Substitutions in a minibinder against a PemK/MazF family toxin

A valine at the end of the target's last helix offers a binder both a hydrophobic side chain to lean on and a backbone open to hydrogen bonding. The target is a bacterial PemK/MazF family toxin from a type II toxin-antitoxin system, and its partner here is a 79-residue minibinder. Every structure and binding outcome below is computed rather than measured.

Target sequence: MTTPTRGELWWCEHPDIGRRPVAVLSRDAAIRGRRLAIVAPCTTTVRGLPSEVRLHPGEDPVPRDCVVNLDSIEQVSIALLTDRLGRLSDDRLRALCAALAVAVDC

Starting binder: HPETLEELIEESKRAGRRLFAREKAGKPITDEGWEFIVHLLKVRRAHRAGKVTPKMERRLRRMLSAATAYLERAEAADQ

Computed backbone of the complex, before any changes:
């Protein structure tokens, strides 16, 4: 089992909302050192906000159409990241970073 | 020091922008910086819902103070 790294999608066993995909945002050294990751949840509800990034099966390693919600980031134990879905492209990671900057600024 | 919750949020957003500008320049956000950003976004969501508690506000004030001190030291070292 590999340690999660920035730009990856993982299944997260979230204690409050159950199992869902999350995108890992924090840098690898911080994850290894603290065993904590900053993650953004993926959901199927699309609101059209500039803090959302759409993901599509076949282009992205997700089981269905969804959005990454950058206004809802949180810190979680990597023990909750149970199954790796894959890695986002560099273009997607840049979009996530831009959407996070929007979430902080808006 | 910001007097109102709205001023606190606006000042926190400015500190957040400074943290992200540093990361784009190759200077990683610290664990404390990430915790500040996470809490800021929680306060902003609660603020939109009218649900910010005094405890949440006090925590954001402490985190903003720490983030600002860090940024001042880090930016001075860059000179």

In the binder's first helix, K13 and R17 meet target D105, F20 rests on target L100 and V104, and E23 pairs with target R6 and R27. In its second helix, D31 and E35 pair with target R34, while W34, V38 and L41 cover a largely hydrophobic surface that includes target I38, I73, L100 and V104. Binder R44 and R45 hydrogen-bond to the target's backbone. Each step makes one substitution in the parent, meaning the best binder design so far.

Step 1. The predicted change in binding for R44→K is a large increase. In the second helix, the arginine hydrogen-bonds to the backbone of target A103, V104 and C106 and lies against C106. Lysine keeps only the bonds to A103 and V104, so its compact charged tip may simply fit the end of the target helix better. K44 is carried forward.

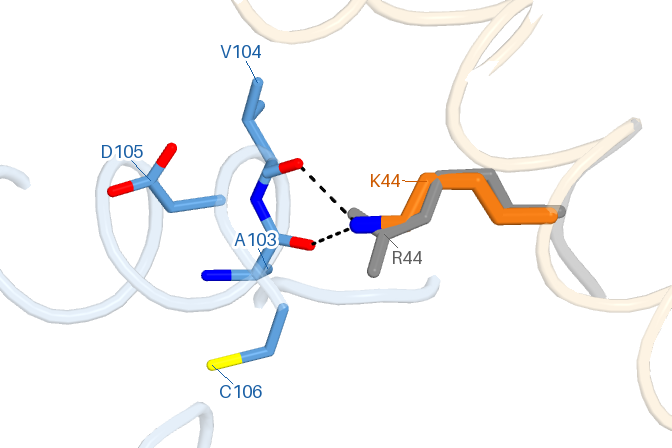
R44→K beside target A103, V104, D105 and C106, with the old side chain gray, the new one orange and target residues blue. Each close-up shows one of several predicted models, with close polar atoms joined by dashes; a bond that most other predictions lack is treated as absent in the text.

Step 2. R17→F has an unfavorable computed effect on binding. This first-helix position trades its salt bridge with target D105 for packing across A101, V104 and D105, and binder K13 now also touches target V104. The ring apparently does not repay the loss of the charge pair, and the parent stands.

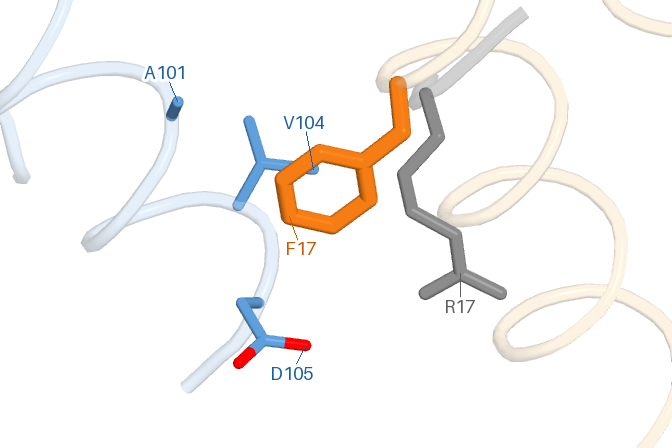
R17→F with target A101, V104 and D105.

Step 3. In silico, K13→F should sharply lower affinity for the target. The lysine lies against target D105 and hydrogen-bonds to its backbone, whereas phenylalanine rests on V104 and C106. Despite some new packing elsewhere, binder K44 loses its backbone hydrogen bonds and binder E23 its salt bridge with target R6, suggesting that the ring disturbs the wider interface.

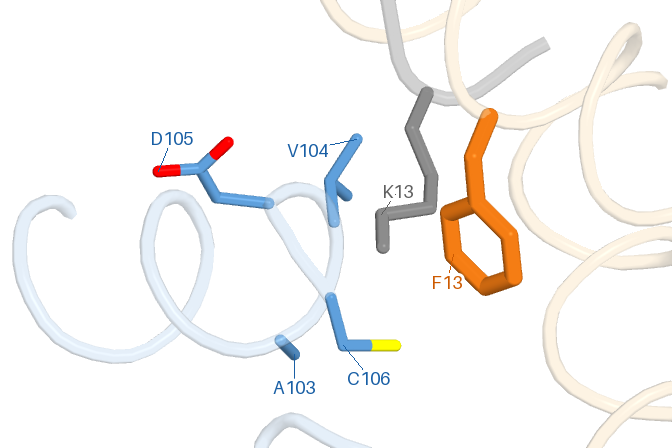
K13→F with target A103, V104, D105 and C106.

Step 4. K13→I leaves the binder's modelled hold on the target looser than the parent's. Isoleucine touches target V104 and D105, but its side chain cannot donate the hydrogen bond that lysine does, which probably contributes to the loss. Binder R17 also stops packing against target D105.

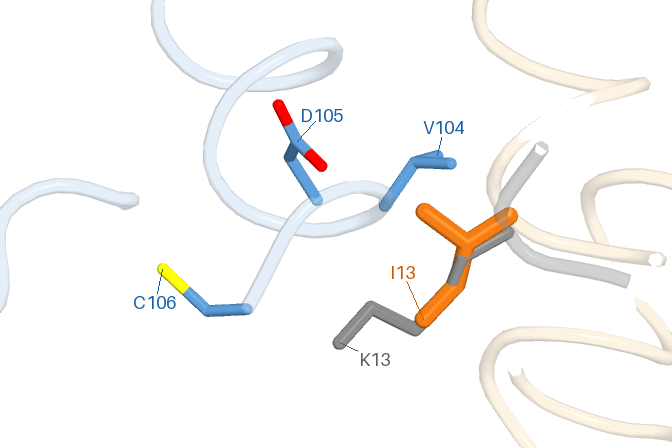
K13→I near target V104, D105 and C106.

Step 5. For R45→H, the prediction is a decrease in binding. Both side chains reach from the second helix to hydrogen-bond with the backbone of target D71, so the contacts do not explain the difference. Arginine's length or positive charge may matter beside this acidic loop residue.

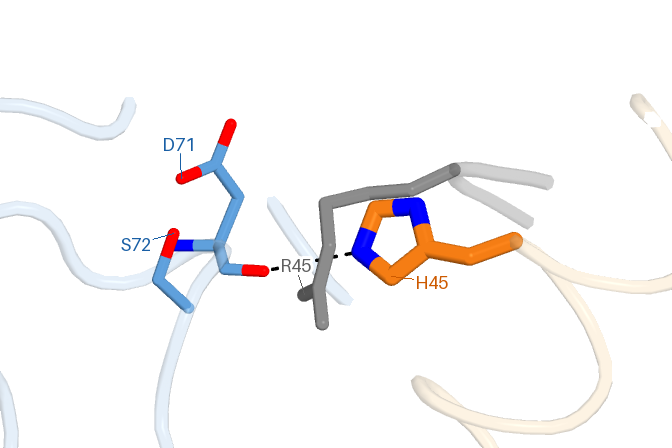
R45→H beside target D71 and S72.

Step 6. The computed effect of K44→H on binding is strongly unfavorable. The variant cannot be placed reliably on the target, so its contacts are unknown. Histidine, shorter and mostly neutral, is plausibly a poor replacement for the lysine that bonds to the backbone of target A103 and V104.

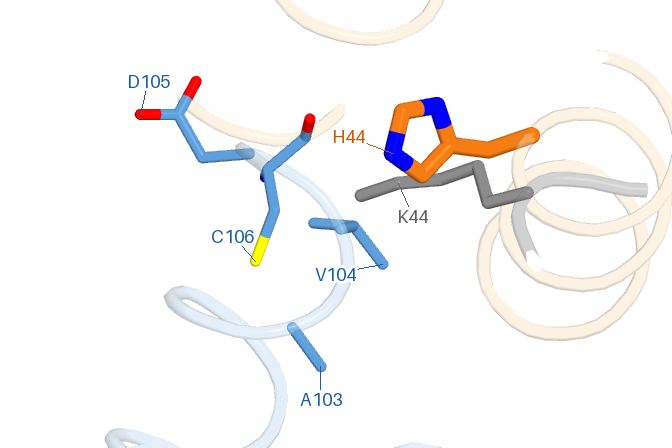
K44→H with target A103, V104, D105 and C106.

Step 7. In silico, L41→H should greatly reduce affinity. The leucine sits in the second helix against target I73, A103 and V104, and with histidine no dependable binding arrangement emerges. A likely cause is the cost of burying a polar ring among nonpolar side chains.

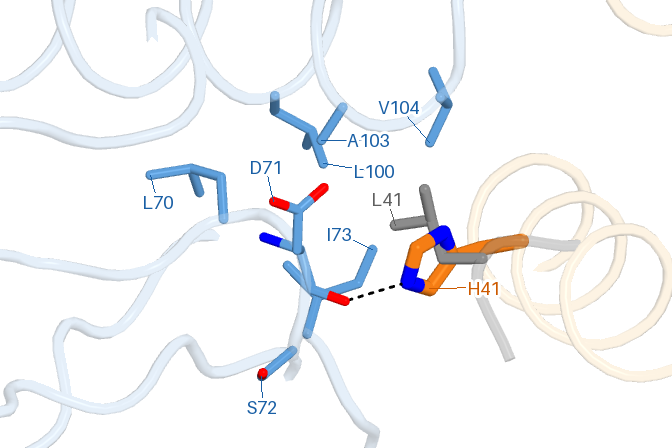
L41→H among target residues including I73, L100, A103 and V104.

Step 8. K44→M leaves the predicted grip much looser than the parent's. Methionine touches target V104 but makes none of lysine's backbone hydrogen bonds, and binder V38 loses contact with target E74. Because methionine resembles lysine in shape and flexibility, the comparison points to the charged amino group as the useful feature.

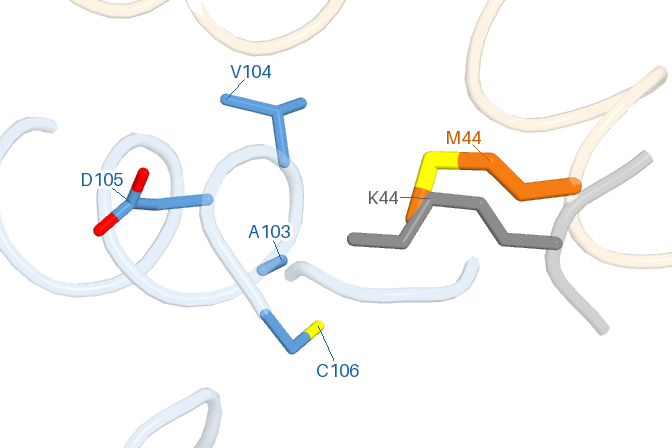
K44→M beside target A103, V104, D105 and C106.

Step 9. The expected change in binding for P28→D is a large decrease. Proline, in the loop between the binder's first and second helices, rests against target R27. Although aspartate could in principle pair with that arginine, the model finds no trustworthy placement for the variant. The short, charged side chain may alter the loop's shape.

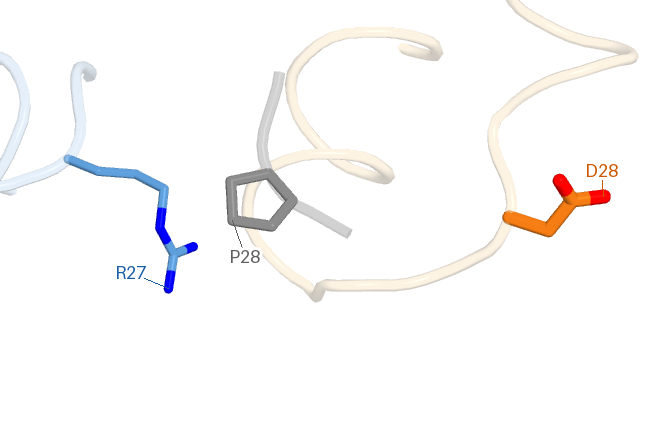
P28→D near target R27, with the variant laid onto the parent's pose.

Step 10. D31→F has a strongly unfavorable effect on modelled binding. The salt bridge with target R34 gives way to packing against target R34, L36, I38 and Q75, and the binder shifts. Binder E32 gains a salt bridge with target R34, but binder R22 brings a like charge close to it, and binder K13 and R17 lose contacts with target D105. The extra local packing seems to come at the expense of the overall fit.

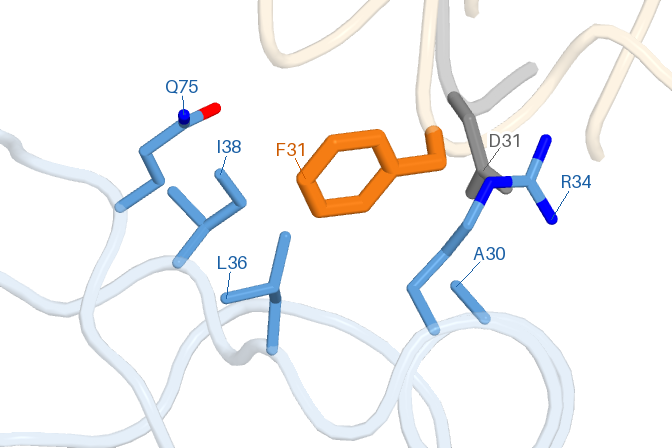
D31→F with target A30, R34, L36, I38 and Q75.

Step 11. In silico, E23→Q should leave affinity about the same. In this parent the glutamate forms a salt bridge with target R6, while glutamine only grazes target R6 and C97. The charge pair appears to contribute little, and the parent is retained.

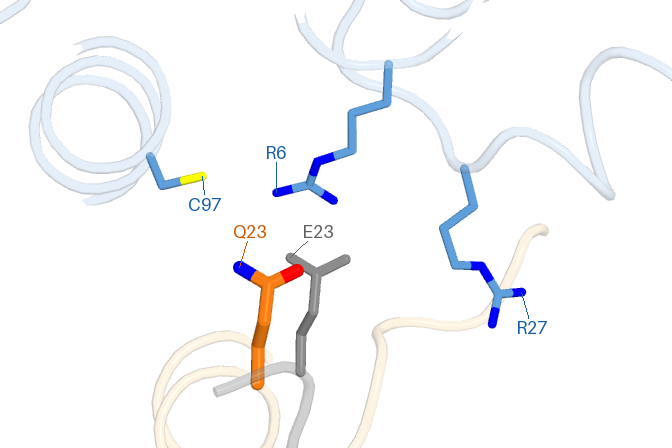
E23→Q near target R6, R27 and C97.

Step 12. K13→W makes the expected hold on the target far looser. Lysine bonds to the backbone of target D105, but the tryptophan variant's position is too uncertain to assign contacts. As with phenylalanine, a bulky ring seems ill suited to a site that accommodates a slender, charged chain.

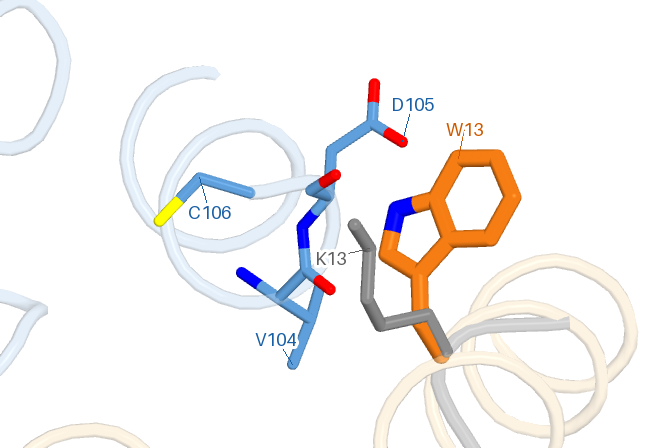
K13→W with target V104, D105 and C106.

Step 13. For R17→L, the computed change in binding is an increase. Leucine gives up the salt bridge with target D105 and lies against A101, V104 and D105. Phenylalanine reaches the same residues in step 2 and fares worse, so contacts alone do not separate them; the smaller aliphatic side chain presumably fits more comfortably. L17 joins K44 in the parent.

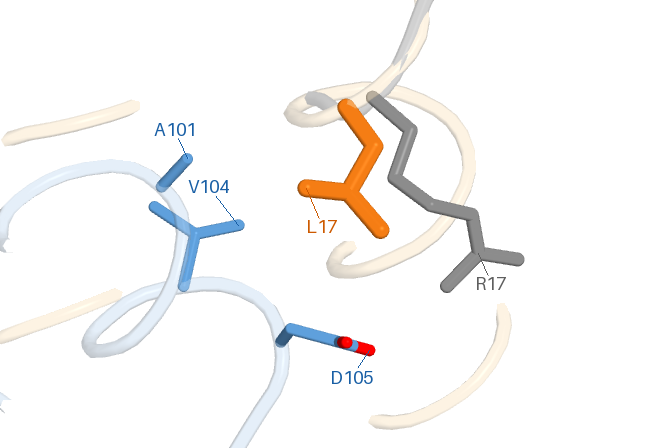
R17→L beside target A101, V104 and D105.

Step 14. The predicted effect of F20→L on binding is favorable. One turn along the first helix from L17, either side chain covers target L100, A101 and V104. The unchanged contacts leave the gain unexplained, though leucine may settle more easily against the target helix. L20 is carried forward.

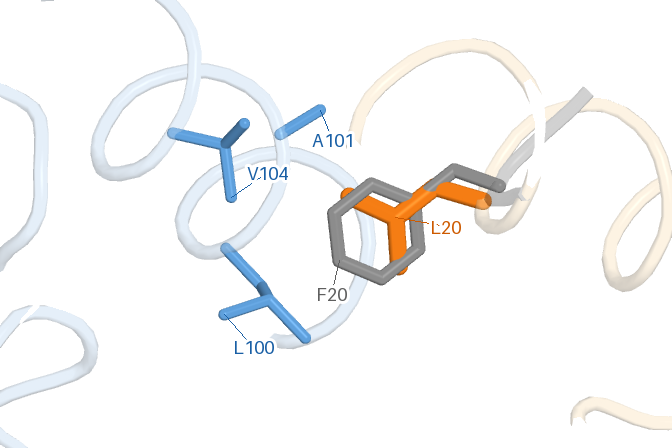
F20→L with target L100, A101 and V104.

Step 15. In silico, P28→E should not appreciably alter affinity. Glutamate lies against target R27 as proline does, and binder E23 gains a hydrogen bond to that arginine involving the backbone. The loss in step 9 therefore seems specific to aspartate, since glutamate also removes proline and adds a negative charge. The parent keeps P28.

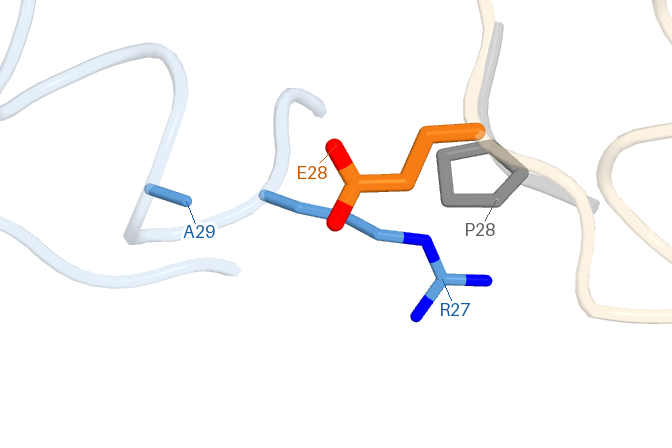
P28→E near target R27 and A29.

Step 16. E23→A leaves the modelled hold much as it is in the parent. The glutamate now pairs with target R6 and R27, whereas alanine makes no lasting contact; binder W34 picks up target S26. As in step 11, the salt bridges look dispensable, perhaps because water competes for these charges. E23 stays.

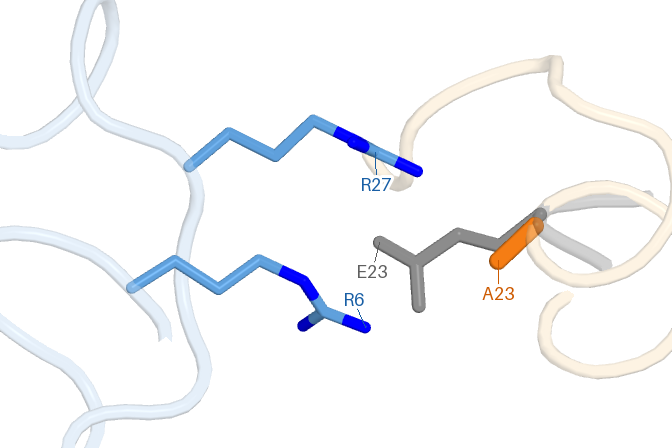
E23→A with target R6 and R27.

Step 17. For P2→G, essentially no change in binding is predicted. This loop position near the binder's N-terminus has no consistent contact with the target as either proline or glycine, which probably accounts for its indifference. The parent is unchanged.

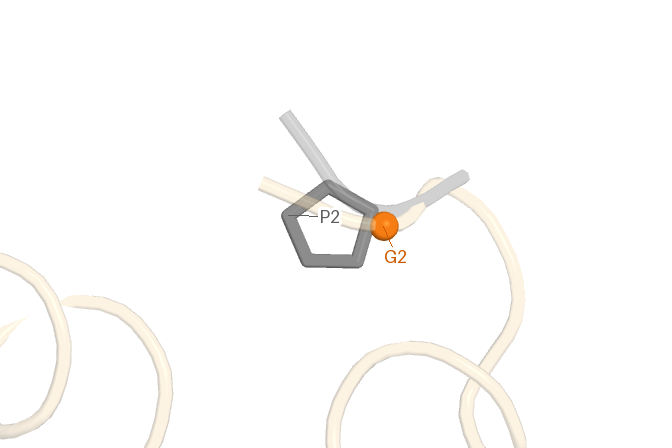
P2→G, with no target residue close enough to be drawn.

The best design carries R44→K, R17→L and F20→L. It is predicted to bind far better than the starting design, and its interface is modelled with confidence.

Final binder: HPETLEELIEESKRAGLRLLAREKAGKPITDEGWEFIVHLLKVKRAHRAGKVTPKMERRLRRMLSAATAYLERAEAADQ

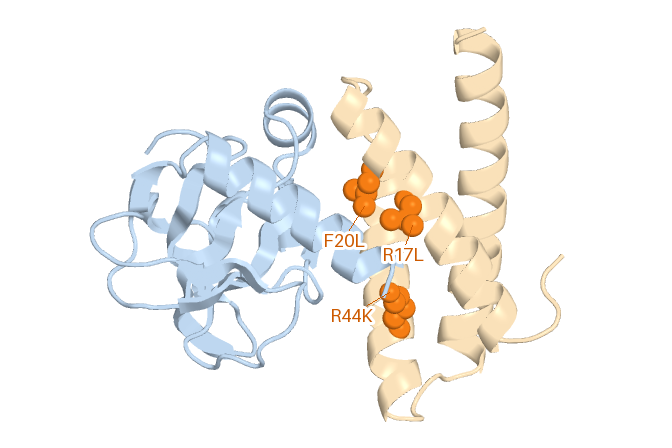
The whole final complex, with the target pale blue, the binder pale orange and side chains that differ from the start as orange spheres.

The predictions favor a binder that covers the surface around target V104 with aliphatic side chains and hydrogen-bonds to the neighboring backbone. Leucine is preferred to phenylalanine at binder positions 17 and 20, and strongly preferred to histidine at 41. Lysine is the best residue tried at binder positions 13 and 44, where it reaches the backbone at the end of the target's last helix, and arginine is preferred to histidine at 45, opposite target D71. Binder D31 is best kept paired with target R34. Binder W34, E35 and V38 also line the interface, though their contributions are untested.

Binder positions 2 and 23 tolerate the substitutions tried, and 28 accepts glutamate but not aspartate. The predictions argue against aromatic rings at binder positions 13, 17 and 31, a polar ring in the hydrophobic center, and any exchange of the backbone-bonding lysines for nonpolar side chains.